Designing a minibinder against Rheacalcin-2

The target is Rheacalcin-2, from birds: DEQEGCASGWVPFDGRCFGFFPQELSWRRAEGFCQRLGARTHLASIHSEEEHQAIMSMLASSQPYSESEEEVADEEVWIGLHRPMGRRHWEWSDGTKMDYSSWYREGFPRRRACAALEDSTDFASWDTELCSDRKPFICEYHV

The starting minibinder: MSHKEIVELTIELLKEEAEIKLNEIVERVGSVKNFDEDHEDELFDHLYDKLNEIDKALGGKSEKGSFYTEEDDQEIAKLFKEWYEEFLEENQ

Backbone model:
Amino acid sequence: DEQEGCASGWVPFDGRCFGFFPQELSWRRAEGFCQRLGARTHLASIHSEEEHQAIMSMLASSQPYSESEEEVADEEVWIGLHRPMGRRHWEWSDGTKMDYSSWYREGFPRRRACAALEDSTDFASWDTELCSDRKPFICEYHV
Amino acid sequence: MSHKEIVELTIELLKEEAEIKLNEIVERVGSVKNFDEDHEDELFDHLYDKLNEIDKALGGKSEKGSFYTEEDDQEIAKLFKEWYEEFLEENQ
Repeated sequence: DEQEGCASGWVPFDGRCFGFFPQELSWRRAEGFCQRLGARTHLASIHSEEEHQAIMSMLASSQPYSESEEEVADEEVWIGLHRPMGRRHWEWSDGTKMDYSSWYREGFPRRRACAALEDSTDFASWDTELCSDRKPFICEYHV
Repeated sequence: MSHKEIVELTIELLKEEAEIKLNEIVERVGSVKNFDEDHEDELFDHLYDKLNEIDKALGGKSEKGSFYTEEDDQEIAKLFKEWYEEFLEENQ
């Protein structure tokens, strides 16, 4: 029965399980990796400040700790936020509603189609990123 | 210069950028037979960054403050895909 909780190594939150993968993949390959783990597994969606904080905590415990907490090894982390080519509306790859946002900035016309959590804000916000860049990523599935 | 003429000029500039970028990719990977979805995304990333630069130069502030309409963006995105496919066929 699938109701026993999260697989070993995954972090439970609010009926979902989150897993951090340090392998660096393009957004499309990361989503494909998550989907191959399970039929309902995708890059993570984020739907509340509490869920976002839980993800930030997970990432903090998963990062190599440096003595000085330098930003030299800082990396953005893929989440499931993307948009179709030529479209301006963002969507989660798992198909869930866009009901929360934490954009680093609203500013500039940006046609980049993928988004990642920004370690420059300790992953407190996300910004558009080049879909072909390789980054670590977070998968999620519903229990 | 009219909006339409600026869009047409934009398209011409982006097509030149696409040709330059695609030749750089093919030289790196050896043959269009080695292209995959990551290389297509690499092209699109490059072209969108160039489009964003042009938009900024025309006074664009955000997607709502962009010089280009959503219809312009959709037309341009279709051309990016067509140029990619044309390059693959021409360089088999």

All structures and binding outcomes here are computed predictions, untested by experiment.

1. Q: What happens with p.Lys61Leu + p.Tyr68Trp, both at loop positions in the binder? A: The pair is predicted to be harmful, so the starting design remains the baseline. Leu61 rests against target Pro109, which the lysine only grazed, and Trp68 keeps the backbone hydrogen bond to target Arg88. Binder Glu37 even gains a salt bridge to target Arg29. These contacts do not explain the decline.

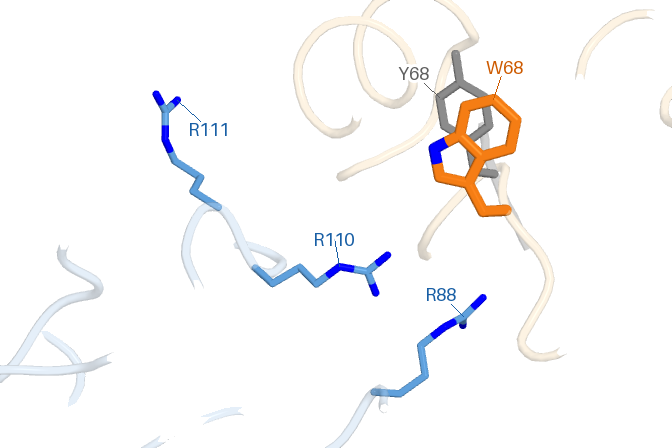
Close-up of p.Tyr68Trp, with the old side chain in gray, the new one in orange, and target Arg88, Arg110 and Arg111 in blue. Throughout, dashed lines are the polar contacts of just the one model drawn; the text goes by what most predictions agree on, which may be fewer bonds.

2. Q: How does p.Asp38Leu, in the binder's second helix, fare? A: It is predicted to be very harmful. Asp38 hydrogen-bonds to target Ser26 and forms a salt bridge with target Arg29. Leucine is similar in shape, but its side chain can make neither bond, which may be why the mutant cannot be placed reliably on the target.

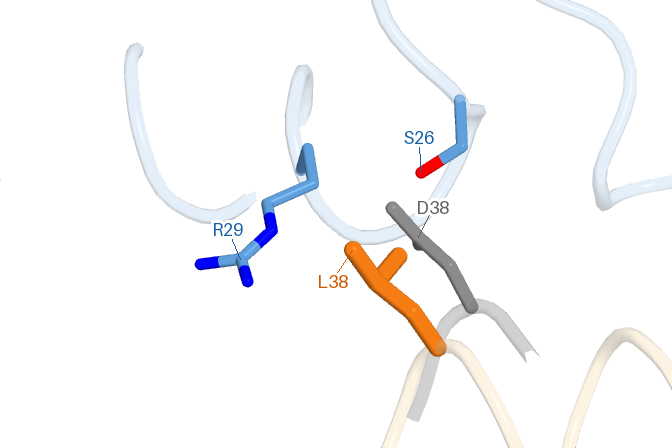
The p.Asp38Leu mutation beside target Ser26 and Arg29.

3. Q: What about p.Glu70Trp + p.Asp73Leu, in the third helix? A: The prediction is that they do great harm. In the baseline, Glu70 lies against target Arg88, while Asp73 forms salt bridges with target Arg88 and Arg111. The mutant has no dependable binding mode. Replacing two acids with hydrophobic residues beside these arginines is a plausible cause, though neither mutation can be singled out.

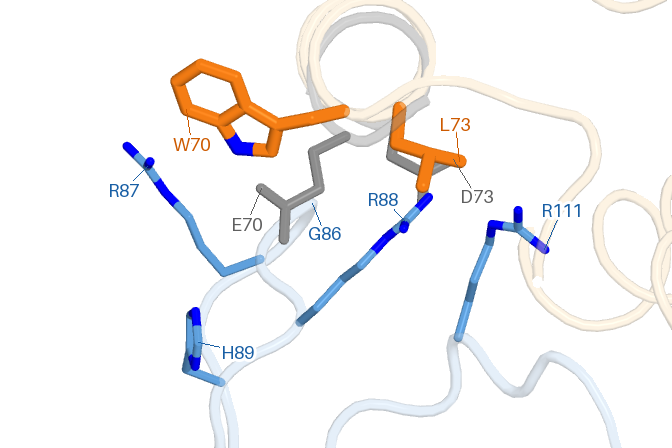
The p.Glu70Trp + p.Asp73Leu mutant laid onto the baseline pose, near target Arg87, Arg88 and Arg111.

4. Q: And p.Glu70Thr alone? A: This is predicted to be strongly harmful, leaving the binder's placement uncertain. Threonine is short and branches close to the backbone, so it may fail to reach along target Arg88 as glutamate does. It is also generally less comfortable in a helix.

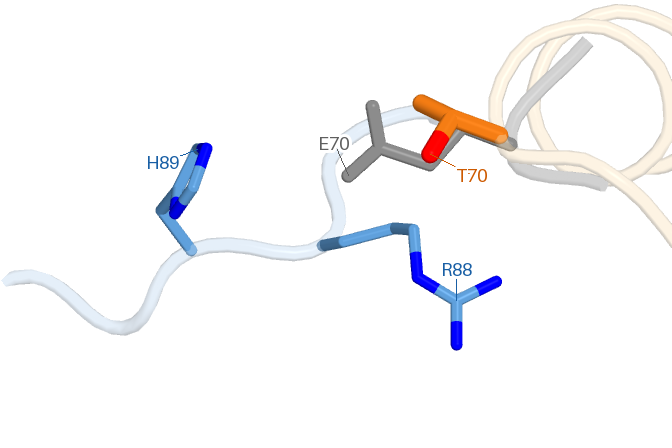
Close-up of p.Glu70Thr with target Arg88 and His89.

5. Q: What comes of p.Asp45Ser + p.Phe80Tyr, in the second and third helices? A: Severe harm is predicted, and no convincing complex emerges. Binder Asp45 touches target Leu130 and hydrogen-bonds to the backbone of target Cys131 and Ser132, as well as the Ser132 side chain. Binder Phe80 meets target Met85. A shorter, uncharged serine may not sustain those hydrogen bonds, but this mutant does not separate the two changes.

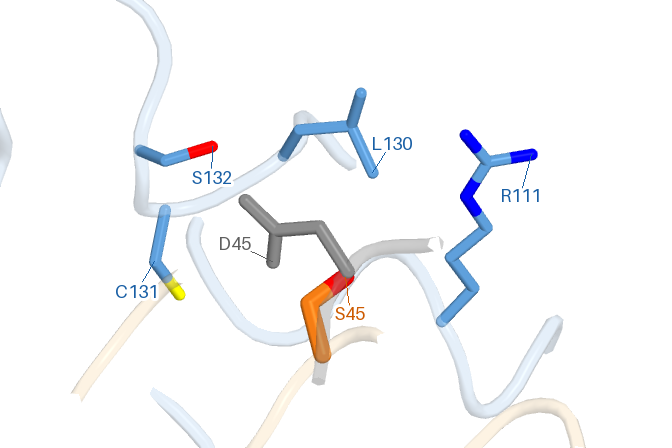
The p.Asp45Ser site with target Arg111, Leu130, Cys131 and Ser132.

6. Q: What if the combination is p.Asp45Ser + p.Glu63His? A: It is predicted to be very harmful, again without a reliable placement. In the baseline, binder loop residue Glu63 makes a salt bridge to target Arg83 and a backbone hydrogen bond to target Arg88. Histidine cannot supply that negative charge. Two poor mutants sharing Ser45 cast suspicion on it, without isolating it.

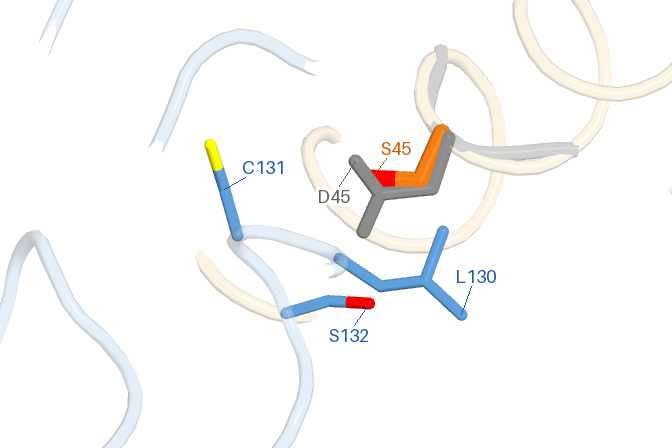
The p.Asp45Ser site, with the mutant laid onto the baseline pose near target Leu130, Cys131 and Ser132.

7. Q: How does the binder respond to p.Tyr68Asp + p.Ala77Asn? A: The predicted effect is highly harmful, and the binding mode becomes uncertain. Loop residue Tyr68 holds target Arg88 through a backbone hydrogen bond, and Ala77, in the third helix, sits against target Met85. A larger, polar asparagine may suit that methionine poorly, although losing the tyrosine ring could also unsettle the loop.

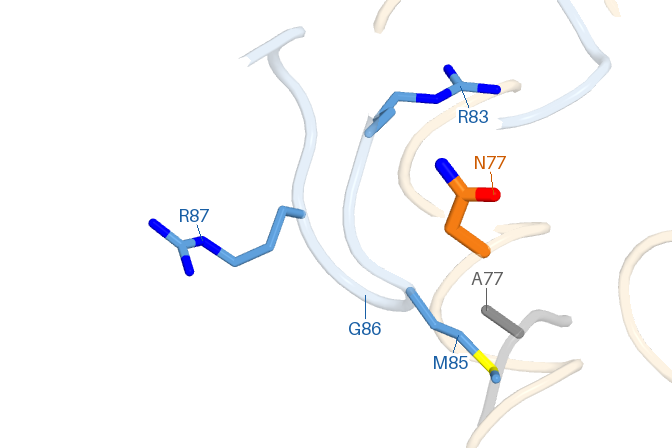
Close-up of p.Ala77Asn with target Arg83, Met85, Gly86 and Arg87.

8. Q: What is the effect of p.Asp45Leu + p.Glu70Asp? A: Together they are predicted to be very harmful, and the binder sits differently. Leu45 touches target Arg83, Arg111, Arg112 and Ala113, in place of the aspartate's hydrogen bonds to target Cys131 and Ser132. Asp70 keeps its charge but has no lasting contact with the target. Either loss could contribute.

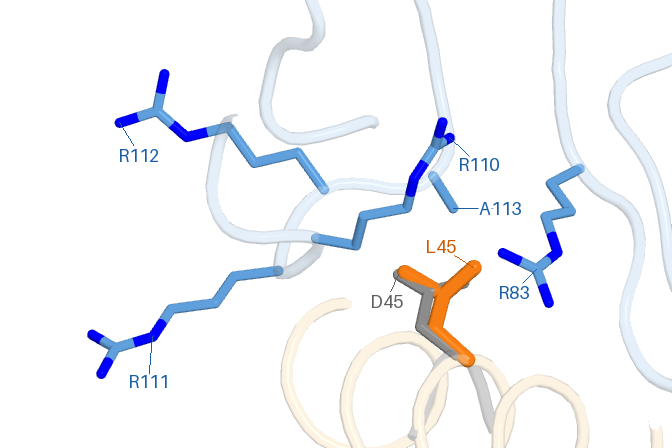
The p.Asp45Leu site, with the old binder laid onto the new pose near target Arg83, Arg111, Arg112 and Ala113.

9. Q: How does p.Lys56Ile, in the second helix, fare? A: It is predicted to be helpful and becomes the new baseline. Lys56 has no consistent partner on the target, whereas Ile56 nestles against target Phe108. The gain plausibly comes from this hydrophobic contact, and perhaps from removing a positive charge near an arginine-rich surface. It comes despite binder Asp41 losing touch with target Ser132.

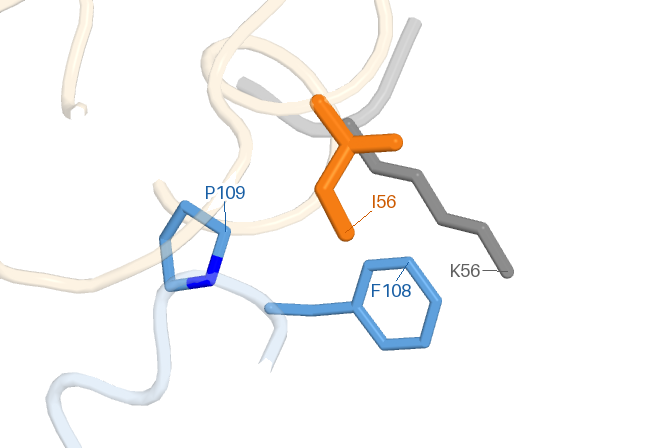
The p.Lys56Ile mutation beside target Phe108 and Pro109.

10. Q: What do p.Phe44Lys + p.Asp49Glu do in the same helix? A: The prediction marks them as harmful. Lys44 still touches target Met85, and Glu49 preserves the salt bridge to target Arg112 while adding contact with target Leu130. The contacts alone offer no clear reason, though a charged lysine may be a poorer neighbor for methionine than an aromatic ring is.

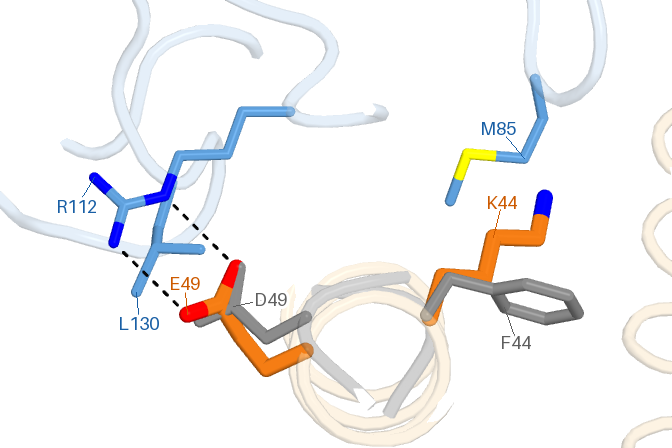
Close-up of p.Phe44Lys + p.Asp49Glu with target Met85, Arg112 and Leu130.

11. Q: What about p.Leu51Gly, also in the second helix? A: A large harmful effect is predicted. Leu51 leans on target Arg111, and glycine has no side chain to take over. Binder Tyr48 also loses its contact with target Met85. Lost packing and a more flexible helix are both reasonable explanations.

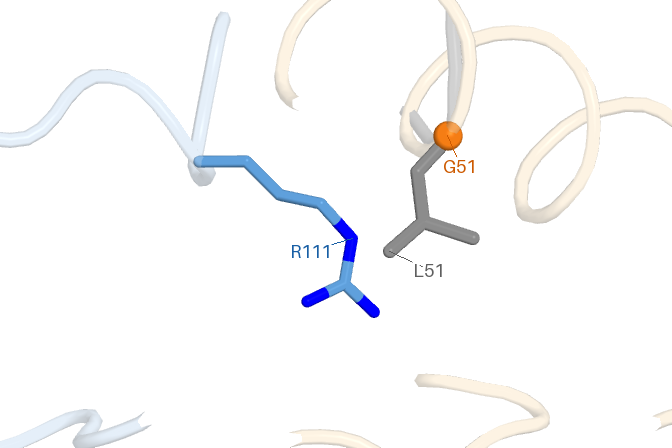
The p.Leu51Gly mutation beside target Arg111.

12. Q: And p.Leu51Asp at the same position? A: This too is predicted to be very harmful. Asp51 keeps contact with target Arg111 and adds a salt bridge to it. Binder Asp41 and Tyr68 gain contacts with target Ser132 and Arg111 respectively, while binder Tyr48 loses target Met85. That balance hardly explains the drop. Taken with glycine, it suggests that leucine's hydrophobic bulk or helix preference matters more than another charge pair.

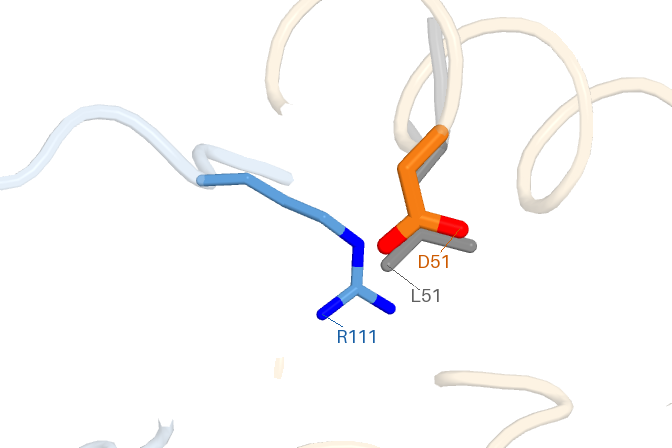
Close-up of p.Leu51Asp with target Arg111.

13. Q: What does p.Asp45Tyr do? A: It is predicted to be severely harmful, with no trustworthy arrangement of the two proteins. Here position 45 changes alone. The bulky ring probably cannot reproduce the compact carboxylate's hydrogen bonds to target Cys131 and Ser132. Backbone partners have little freedom to move, so they tend to demand precise geometry.

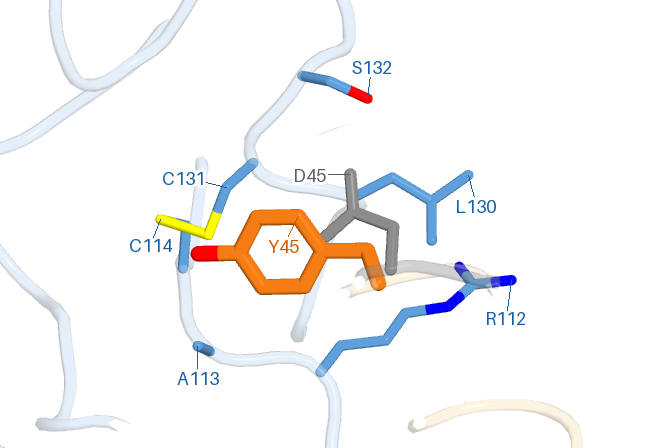
The p.Asp45Tyr mutant laid onto the baseline pose, near target Arg112, Leu130, Cys131 and Ser132.

14. Q: What comes of p.Glu37Ile + p.Asn52Ser, both in the second helix? A: The pair is predicted to be helpful, and both join Ile56 in the baseline. Glu37 lies against target Arg28, while Ile37 spans Arg28 and Arg29. Asn52 rests on target Arg110 and Arg111, while the smaller Ser52 hydrogen-bonds to the backbone of target Pro109 and Arg111. Elsewhere, binder Glu40 gains a salt bridge to target Arg28, and binder Asp41 and Asp55 settle against target Ser132 and Arg111 respectively. Binder Tyr48 loses target Met85, so that contact appears dispensable. Either mutation, or both, may drive the gain.

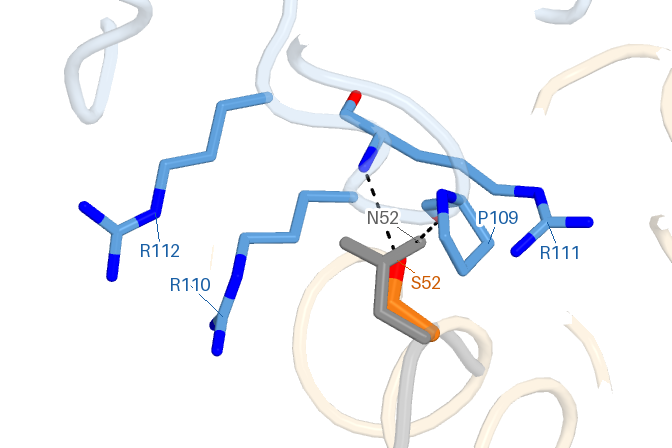
The p.Asn52Ser site with target Pro109, Arg110, Arg111 and Arg112.

15. Q: How does p.Phe80Tyr fare by itself? A: It is predicted to be harmless, but brings no benefit and is not kept. Either ring sits against target Met85, and binder Gln74 picks up a hydrogen bond to target Arg87. This points to Ser45 as the likelier problem in mutant 5, although the baseline has since changed.

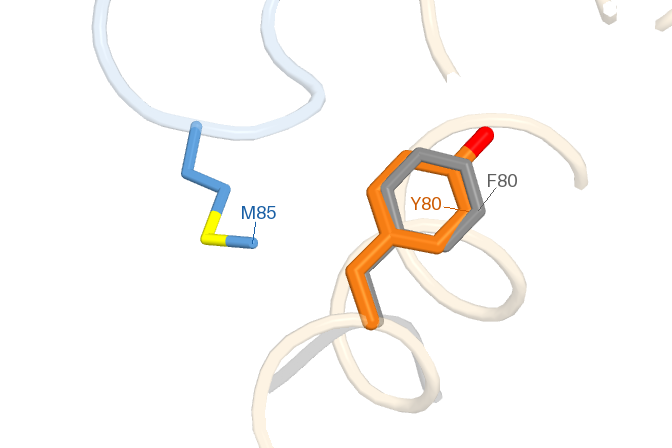
Close-up of p.Phe80Tyr with target Met85.

16. Q: What happens with p.Glu70Gln? A: The swap is predicted to be harmless, and the baseline stands. Glutamine lies along target Arg88 just as glutamate does. Set beside the threonine result, this suggests that length and shape matter more than charge at binder position 70.

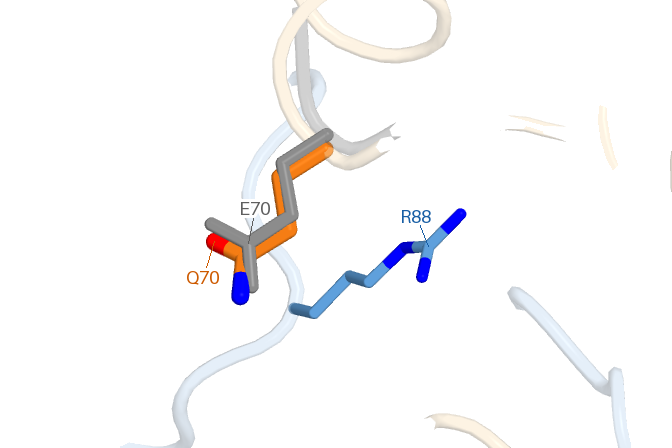
The p.Glu70Gln mutation beside target Arg88.

17. Q: What happens with p.Asp38Asn? A: It is predicted to be very harmful and is not kept. Asn38 retains the hydrogen bond to target Ser26 and still touches target Arg29, but the salt bridge is gone. Binder Ile37 also loses Arg29, and binder Glu40 loses its salt bridge to target Arg28. Since asparagine closely matches aspartate in shape, the charge seems decisive, which also fits the leucine result.

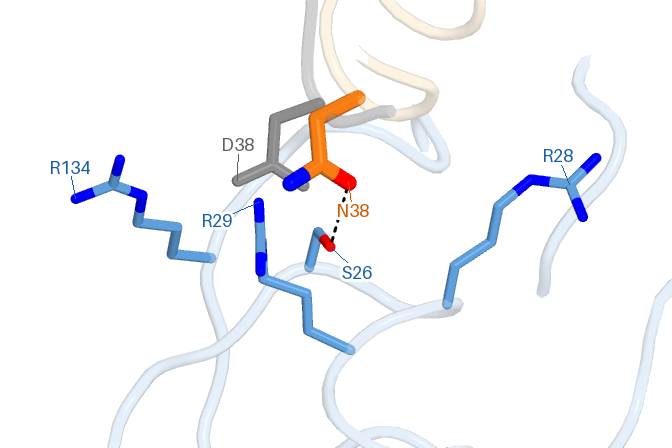
Close-up of p.Asp38Asn with target Ser26, Arg28, Arg29 and Arg134.

The best design carries p.Glu37Ile + p.Asn52Ser + p.Lys56Ile. Its interface is modelled with confidence and is predicted to be far better than the starting one.

Its sequence: MSHKEIVELTIELLKEEAEIKLNEIVERVGSVKNFDIDHEDELFDHLYDKLSEIDIALGGKSEKGSFYTEEDDQEIAKLFKEWYEEFLEENQ

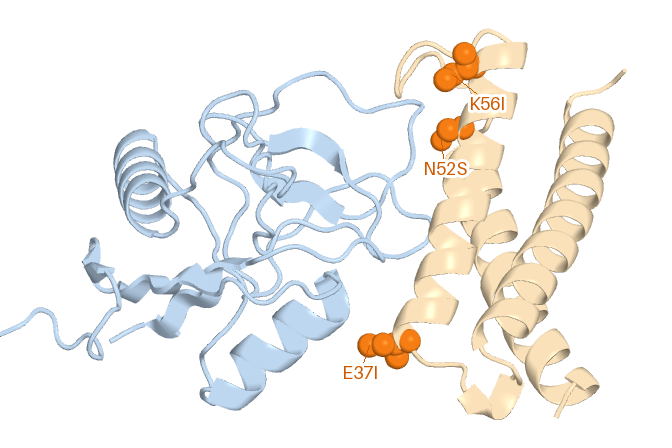
The whole final complex, with the target in pale blue, the binder in pale orange and the side chains that differ from the start as orange spheres.

Against this arginine-rich target, the predictions favor precisely placed acids. The clearest cases are binder Asp38, facing target Ser26 and Arg29, and binder Asp45, facing the backbone of target Cys131 and Ser132. Binder Asp36, Glu40, Asp41, Asp49, Asp55 and Asp73 supply further salt bridges, though none is tested alone.

Between the acids, the predictions favor close packing: leucine at binder position 51 against target Arg111, and isoleucine at 56, which first meets target Phe108 and ends up against Pro109. Binder Phe44, Ala77 and Phe80 surround target Met85, with tyrosine equally acceptable at 80. Binder Ile37 and Ser52 are favored as a pair, and position 70 takes glutamate or glutamine alongside target Arg88.

In the binder, the predictions argue against replacing Asp38 or Asp45, putting threonine at 70, or trading Leu51 for glycine or aspartate, even when the trade creates a salt bridge.